# Remodelling a minibinder against a DUF1877 family protein

The starting design is an 80-residue minibinder that lays a long helix across a DUF1877 family protein from Blastopirellula.

Target sequence: MGMSCTYRRLPTAELAELEQDSEKGIAYLCSMPGIDMAAMTQMMSDPDAIALHGPEILAAFARAQEDPTRVDLEKDWHALHFLLTGDASLEPDADPEDPLFRVVMGGIPTLLDASYGPARRFDRDEIALIVEALEPLSIEDLRERFSAEAFNEAGIYPEPHPGGWTLDEVEGLLEVFPKLQRLFSDALASHEVVITYIN

Starting binder sequence: MTLRKDGPVFFAERIGDGRFKPSVIAPMFGEMVEMEIPEIEAPPLEGETEDEHVRRVLLKALIRFYRWREDHLYDFLKNL

Here is the predicted structure of the unmutated complex.
Amino acid sequence: MGMSCTYRRLPTAELAELEQDSEKGIAYLCSMPGIDMAAMTQMMSDPDAIALHGPEILAAFARAQEDPTRVDLEKDWHALHFLLTGDASLEPDADPEDPLFRVVMGGIPTLLDASYGPARRFDRDEIALIVEALEPLSIEDLRERFSAEAFNEAGIYPEPHPGGWTLDEVEGLLEVFPKLQRLFSDALASHEVVITYIN
Amino acid sequence: MTLRKDGPVFFAERIGDGRFKPSVIAPMFGEMVEMEIPEIEAPPLEGETEDEHVRRVLLKALIRFYRWREDHLYDFLKNL
């Protein structure tokens, strides 16, 4: 089990509710749109459920991946950070004024306690700076920044990385990047906050 | 120390000050399996009781397992 990073946008009032009710907070952190924990447990308890329900479950996963309020980076958060900044450092004070550094390392800790630490909240001013900084970047810009030698030398998570980094391994991240751009811009337009957490 | 939520049962072994080695017993494809969960480093919070602290550790383990289970199932179904 590894460190999987998620971004979500939501109303400020909803975040306040999650912070005040630990059961709601845990359910939120474990949820995937269209799929609930009880349904997943029932399927895993039945050896025939995959054959009976597999196509419906795949459709639910596909619908969850199209959720405009959620972006999953999975394990690619450190790779994204390095592509955006050229800096593998995760130290909070490495470059606190750079909006591109803040995409992965910014935000303020909340009371919503995810598996690898508190979820961090981006407020409107920080979201606006991130939107402006991300707007000119394309998938192709990030692809051109990729260097297997630089990634391997920097020790980008997950580390150790058997066989070394390859461009194919970041293509999934590159496909998600426009969704991350949209998440931040939609949050700004909707007057929502963005949270990020690692499970 | 145990936590049960919708079927899976979580355990945590204390292995040091603020350090825990959790595990889970859960149904996987019709069979109950026991799995180790990565070490959790979670020092107690100020004013937190022992029971509250242990529960918070077990909830972190729960979140790790459920995230892994969703990814594992997706990968399994995608390759059928």

All structures and effects described here are computed from predicted complexes and their interfaces, not measured.

Along the binder helix, Lys60 and Arg64 hydrogen-bond to the target loop around Ser115, Ile63 rests against target Cys30, and Arg67 forms a salt bridge with target Asp72. Further on, binder Leu73, Tyr74, Phe76 and Leu77 cover a hydrophobic surface on the target's helices. Beside them, a binder loop carrying Phe29 and Gly30 makes backbone hydrogen bonds with target Met44.

## Arg56Met, Phe65Val and Tyr66Phe

The first design combines Arg56Met, Phe65Val and Tyr66Phe in the binder helix, and the modelled interface deteriorates sharply. Originally, Arg56 and Phe65 only graze target Asp113 and Met1, respectively, while Tyr66 lies against target Cys30 and Met37. The changes remove a charge, a ring and a hydroxyl, but the variant cannot be placed reliably, and their effects cannot be separated. The starting design remains the running best.

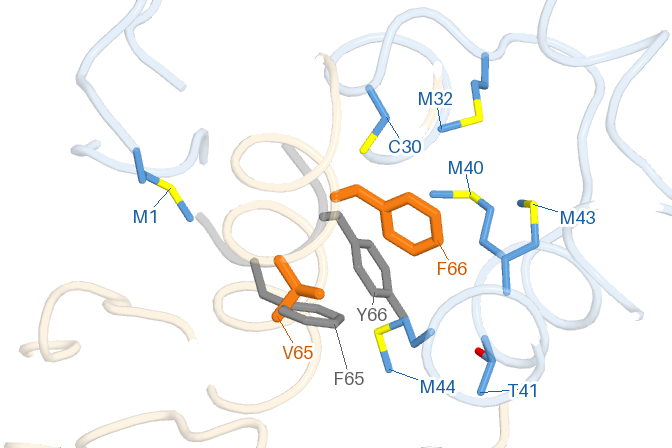
Binder Tyr66Phe and Phe65Val near target Met1, Cys30 and Met44, with old side chains gray, new ones orange and target residues blue. These views use one predicted model apiece and draw its polar contacts as dashes; only those that persist from model to model count as bonds in the text.

## Leu77His

Leu77His, near the end of the binder helix, is predicted to be very harmful. Leucine sits against target Ile57 and Leu58, whereas histidine yields no dependable binding arrangement. A polar ring probably suits this greasy patch poorly, and leucine stays.

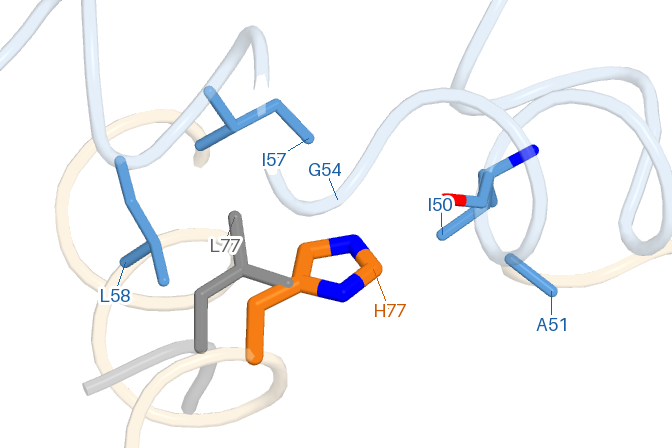
Binder Leu77His beside target Gly54, Ile57 and Leu58.

## Asp6Asn and Pro44Leu

With Asp6Asn and Pro44Leu, both in binder loops, predicted binding is improved. Asp6 only brushes target Thr41, Asn6 has no consistent partner, and binder position 44 has none before or after. The contacts at these sites do not explain the gain, and neither change can be singled out. Both enter the running best.

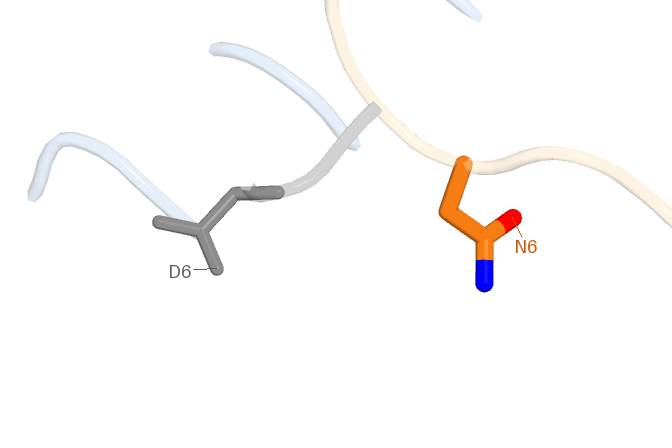
Binder Asp6Asn, with the old binder overlaid on the new pose and no target residue near enough to draw.

## Gly30Phe

Gly30Phe adds a ring to a binder loop, and predicted binding is reduced. Phenylalanine keeps glycine's backbone hydrogen bond to target Met44 and adds packing from Met44 through Pro47 and with Ile50. Binder Phe65 also settles against target Met1. Extra contact is evidently no guarantee of improvement: perhaps the loop benefits from glycine's backbone freedom. Glycine is kept.

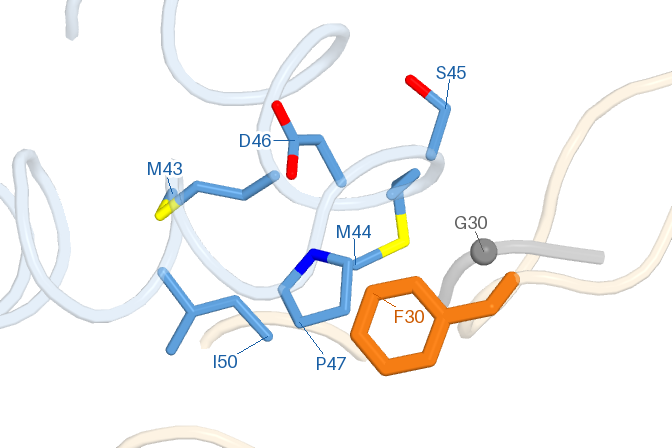
Binder Gly30Phe with target Met44, Ser45, Pro47 and Ile50.

## Arg69Asn

After Arg69Asn in the binder helix, the modelled interface deteriorates. Arginine lies along target Met40 and Met44 and hydrogen-bonds to Thr41, while asparagine reaches only Met44. Nearby, binder Glu70 trades a hydrogen bond to the target Met32 backbone for a salt bridge with target Arg70. A short polar side chain likely covers the methionines less well than arginine's hydrocarbon stem. The change is dropped.

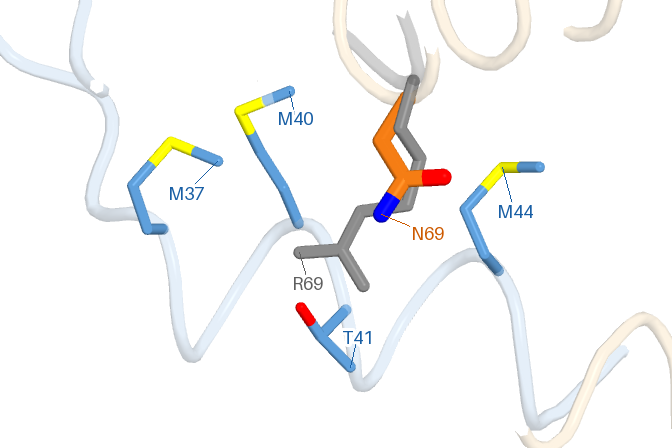
Binder Arg69Asn facing target Met40, Thr41 and Met44.

## Pro27Ala, Tyr66Phe and Arg67Ile

This design joins Pro27Ala in a binder strand with Tyr66Phe and Arg67Ile in the helix, and predicted binding is greatly reduced. In the running best, Pro27 touches target Ser45, Tyr66 meets target Cys30 and Met37, and Arg67 bonds to target Thr6 and Asp72. Isoleucine cannot make those polar interactions, which may contribute, but no trustworthy complex emerges to confirm it. None of the changes is kept.

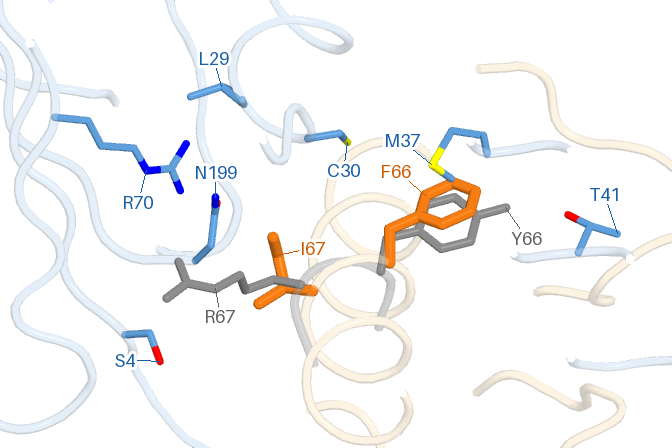
Binder Arg67Ile and Tyr66Phe among target Ser4, Cys30, Met37 and Asn199.

## Arg67Lys

Arg67Lys preserves the charge at this binder helix position, and predicted binding is essentially unchanged. Lysine still touches target Asn199 but exchanges the Thr6 hydrogen bond and Asp72 salt bridge for a bridge to target Glu74. It escapes the like charge of target Arg70, although binder Asp71 now approaches Glu74 unfavorably. These shifts plausibly cancel, suggesting that either cation can find an acidic partner. The running best retains arginine.

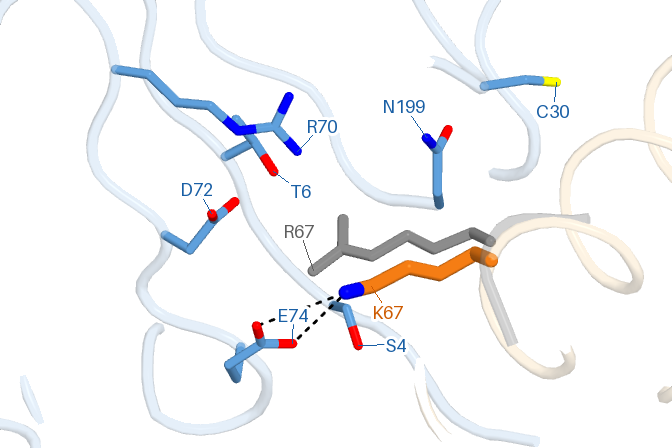
Binder Arg67Lys with target Arg70, Asp72, Glu74 and Asn199.

## Gly30Phe and Arg56Lys

Pairing Gly30Phe in the binder loop with Arg56Lys in the helix is predicted to be strongly harmful. Beforehand, Gly30 bonds to the target Met44 backbone and Arg56 skims target Asp113; afterward, the binder's placement is uncertain. Gly30Phe alone does less damage, so Arg56Lys may add to it, for reasons its marginal contact does not reveal. Both are discarded.

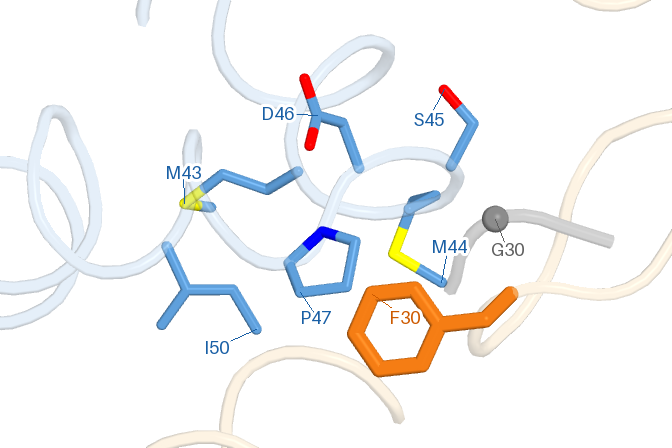
Binder Gly30Phe alongside target Met44, Ser45 and Ile50.

## Arg64Leu and Phe65Leu

Arg64Leu and Phe65Leu put adjacent leucines in the binder helix, and the modelled interface deteriorates severely. Arg64 had hydrogen-bonded to target Ser115 and leaned on Tyr116, while Phe65 hardly reached target Met1. No reliable arrangement is found for the variant. Losing arginine's hydrogen-bond donors is a plausible cause, though it is not isolated. Neither change carries forward.

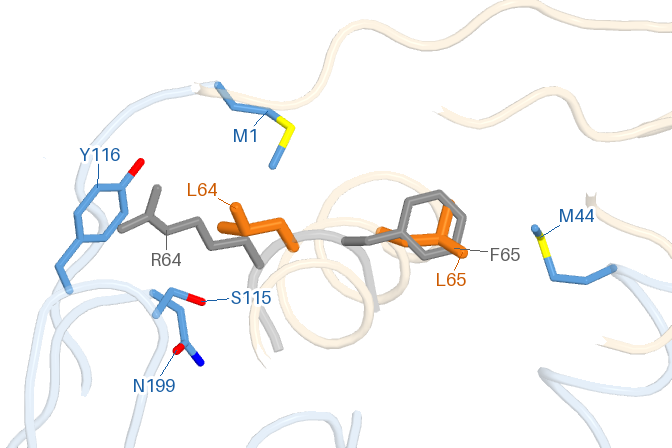
Binder Arg64Leu and Phe65Leu near target Met1, Ser115 and Tyr116.

## Arg67Leu and Leu73Glu

With Arg67Leu and Leu73Glu in the binder helix, predicted binding is much reduced. The first removes the charge that pairs with target Asp72, and the second introduces a charge where leucine covered target Met40, Met43 and Met44. Either mismatch could be costly, but the complex is too uncertain to read. The running best stands.

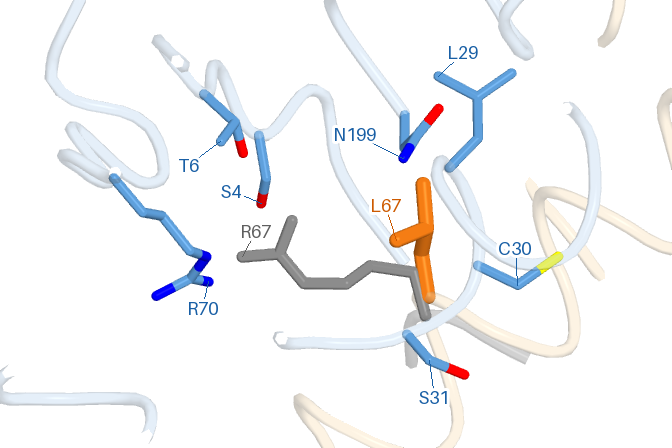
Binder Arg67Leu, overlaid on the earlier design's pose, near target Thr6, Arg70 and Asn199.

## Met35Tyr and Phe65Leu

Together, Met35Tyr in a binder strand and Phe65Leu in the helix are predicted to be very harmful. Met35 has no regular target partner and Phe65 only grazes target Met1, yet the variant finds no convincing placement. Contacts leave this unexplained; a disturbance of the binder's own fold is one possibility. Both changes are dropped.

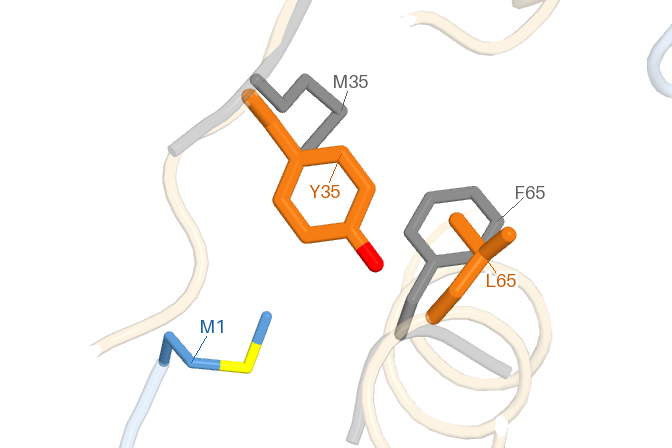
Binder Met35Tyr and Phe65Leu with target Met1.

## Glu70Gln

Glu70Gln removes a charge from the binder helix, and the modelled interface improves. Glutamate hydrogen-bonds to target Ser31 and the Met32 backbone, amid hydrophobic Ile35, Met40 and Phe61. Glutamine instead bonds to the target Cys30 backbone and nestles against Met32 and Met40. A neutral amide is probably easier to bury here, and it can donate a hydrogen bond. Elsewhere, binder Lys5 gains contact with target Met37, while binder Arg67 loses its bond to target Thr6. This becomes the running best.

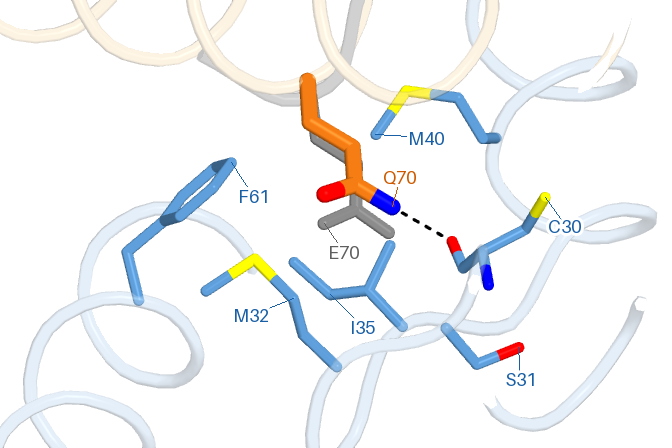
Binder Glu70Gln among target Cys30, Ser31, Met32 and Met40.

## Pro8Ser, Arg69Leu and Phe76Tyr

Combining Pro8Ser in a binder strand with Arg69Leu and Phe76Tyr in the helix is predicted to be helpful. Ser8 gives up proline's contact with target Thr41, and Tyr76 touches target Ile50 as phenylalanine did. Leu69 loses arginine's hydrogen bond to Thr41 but covers target Met40 as well as Met44. Binder Asn6 now meets Thr41, binder His72 meets Met44, and the backbone bond of binder Gly30 moves from Met44 to target Ser45.

Set beside Arg69Asn, this suggests that position 69 benefits from nonpolar coverage, although no single change can claim the gain. All three join the running best.

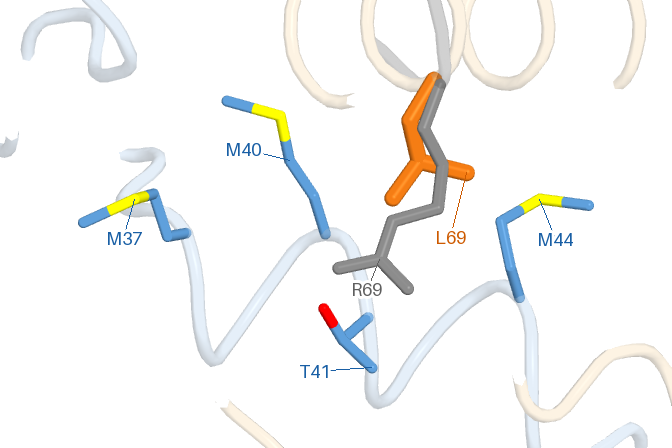
Binder Arg69Leu facing target Met40, Thr41 and Met44.

## Ile63Ala and Arg67His

When the binder helix takes Ile63Ala and Arg67His, predicted binding is sharply reduced. Isoleucine spans target Ile26, Cys30, Ala114, Ser115 and Asn199, while alanine reaches only Ile26. Histidine hydrogen-bonds to target Ser4 but lacks arginine's bridge to Asp72. New salt bridges, from binder Arg55 and Arg56 to target Glu23 and Asp113, apparently cannot offset the missing bulk and charge. The design is set aside.

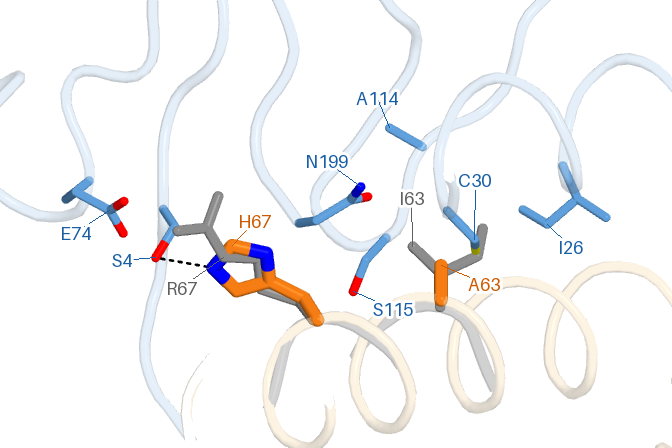
Binder Ile63Ala and Arg67His with target Ser4, Ile26, Cys30 and Asn199.

## Asn6Val, Lys60Arg and Leu77Phe

Asn6Val in a binder loop accompanies Lys60Arg and Leu77Phe in the helix, and the modelled interface deteriorates markedly. Val6 largely loses asparagine's contact with target Ala38 and Thr41. Arg60 keeps the salt bridge to target Asp113 but not the hydrogen bonds to Ala114 and Ser115. Phe77 touches target Gly54 and Leu58 rather than Gly54 and Ile57. The binder shifts and its Phe29 loses the backbone bond to target Met44, so the cost may be spread across the interface. Nothing is retained.

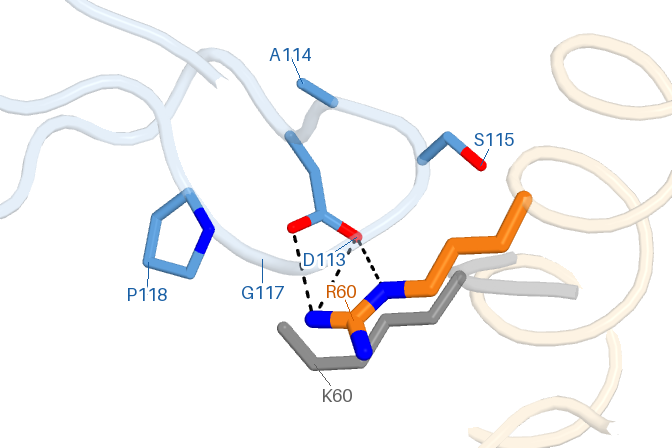
Binder Lys60Arg beside target Asp113, Ala114 and Ser115.

## Glu36Ser, Phe65Ile and Gln70Arg

Glu36Ser in a binder strand, plus Phe65Ile and Gln70Arg in the helix, is predicted to be highly harmful. Ser36 loses a glancing contact with target Met1, and Ile65 meets target Met44 instead of Met1. Binder Arg70 leaves glutamine's site among target Met32, Met40 and Phe61 to bond with the target Asn199 backbone. That site may disfavor charge, but the whole binder sits differently, which obscures the cause. The running best is unaltered.

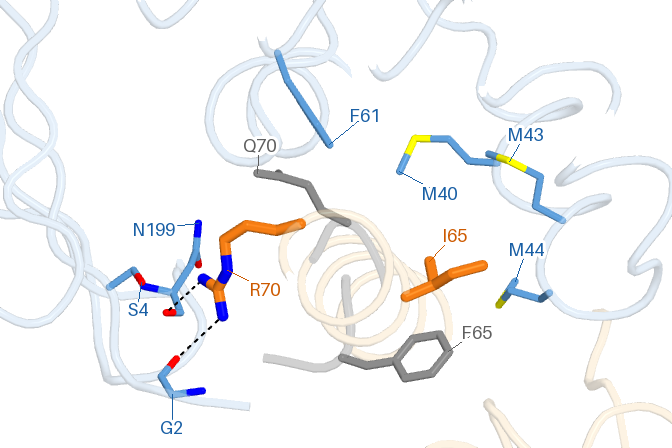
Binder Gln70Arg and Phe65Ile near target Met40, Met44, Phe61 and Asn199.

## Glu36Phe

With Glu36Phe alone in the binder strand, predicted binding is greatly reduced. Glutamate only skims target Met1, and phenylalanine finds no lasting partner. Nevertheless the binder shifts: its Lys5 and Asn6 leave target Met37, Ala38 and Thr41, while its Leu62 meets target Met40 and Met44. The effect seems indirect, and the change is rejected.

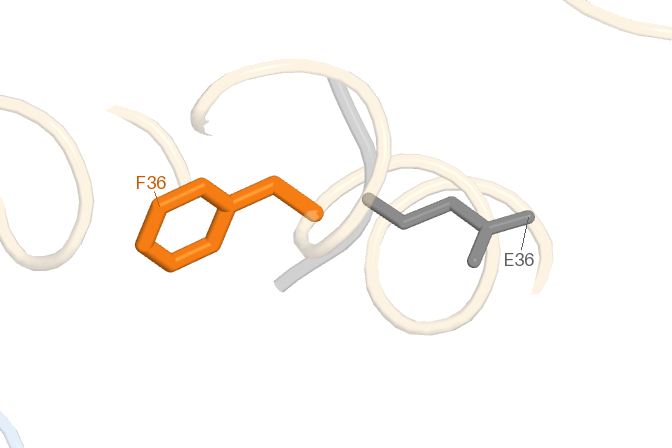
Binder Glu36Phe, with no target residue close enough to show.

## The overall best design

The best design carries Asp6Asn, Pro8Ser, Pro44Leu, Arg69Leu, Glu70Gln and Phe76Tyr. Its interface is modelled with confidence, and predicted binding is greatly improved over the start.

Final binder sequence: MTLRKNGSVFFAERIGDGRFKPSVIAPMFGEMVEMEIPEIEAPLLEGETEDEHVRRVLLKALIRFYRWLQDHLYDYLKNL

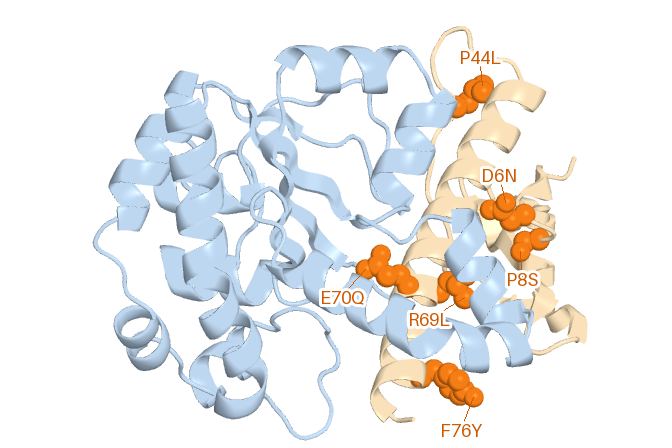
The final complex, with the target pale blue, the binder pale orange and side chains that differ from the start as orange spheres.

## What this target wants from a binder

On the polar side of the site, the predictions favor binder Lys60 and Arg64 against the target loop from Asp113 to Tyr116, and arginine or lysine at binder position 67 near target Asp72 or Glu74. Between them, a bulky hydrophobic residue such as Ile63 appears useful.

Toward the target's methionine-rich surface, they favor uncharged binder side chains: Tyr66, leucines at 69 and 73, and glutamine at 70. Aromatic residues at 74 and 76 and leucine at 77 extend the hydrophobic cover, while Phe29 and Gly30 pair with the target backbone.

The predictions argue against histidine at binder position 77, asparagine at 69 and phenylalanine at 30 or 36. Combined changes also suggest avoiding an uncharged residue at 67, a charge at 73 and replacement of Phe65, even though that ring makes little contact with the target.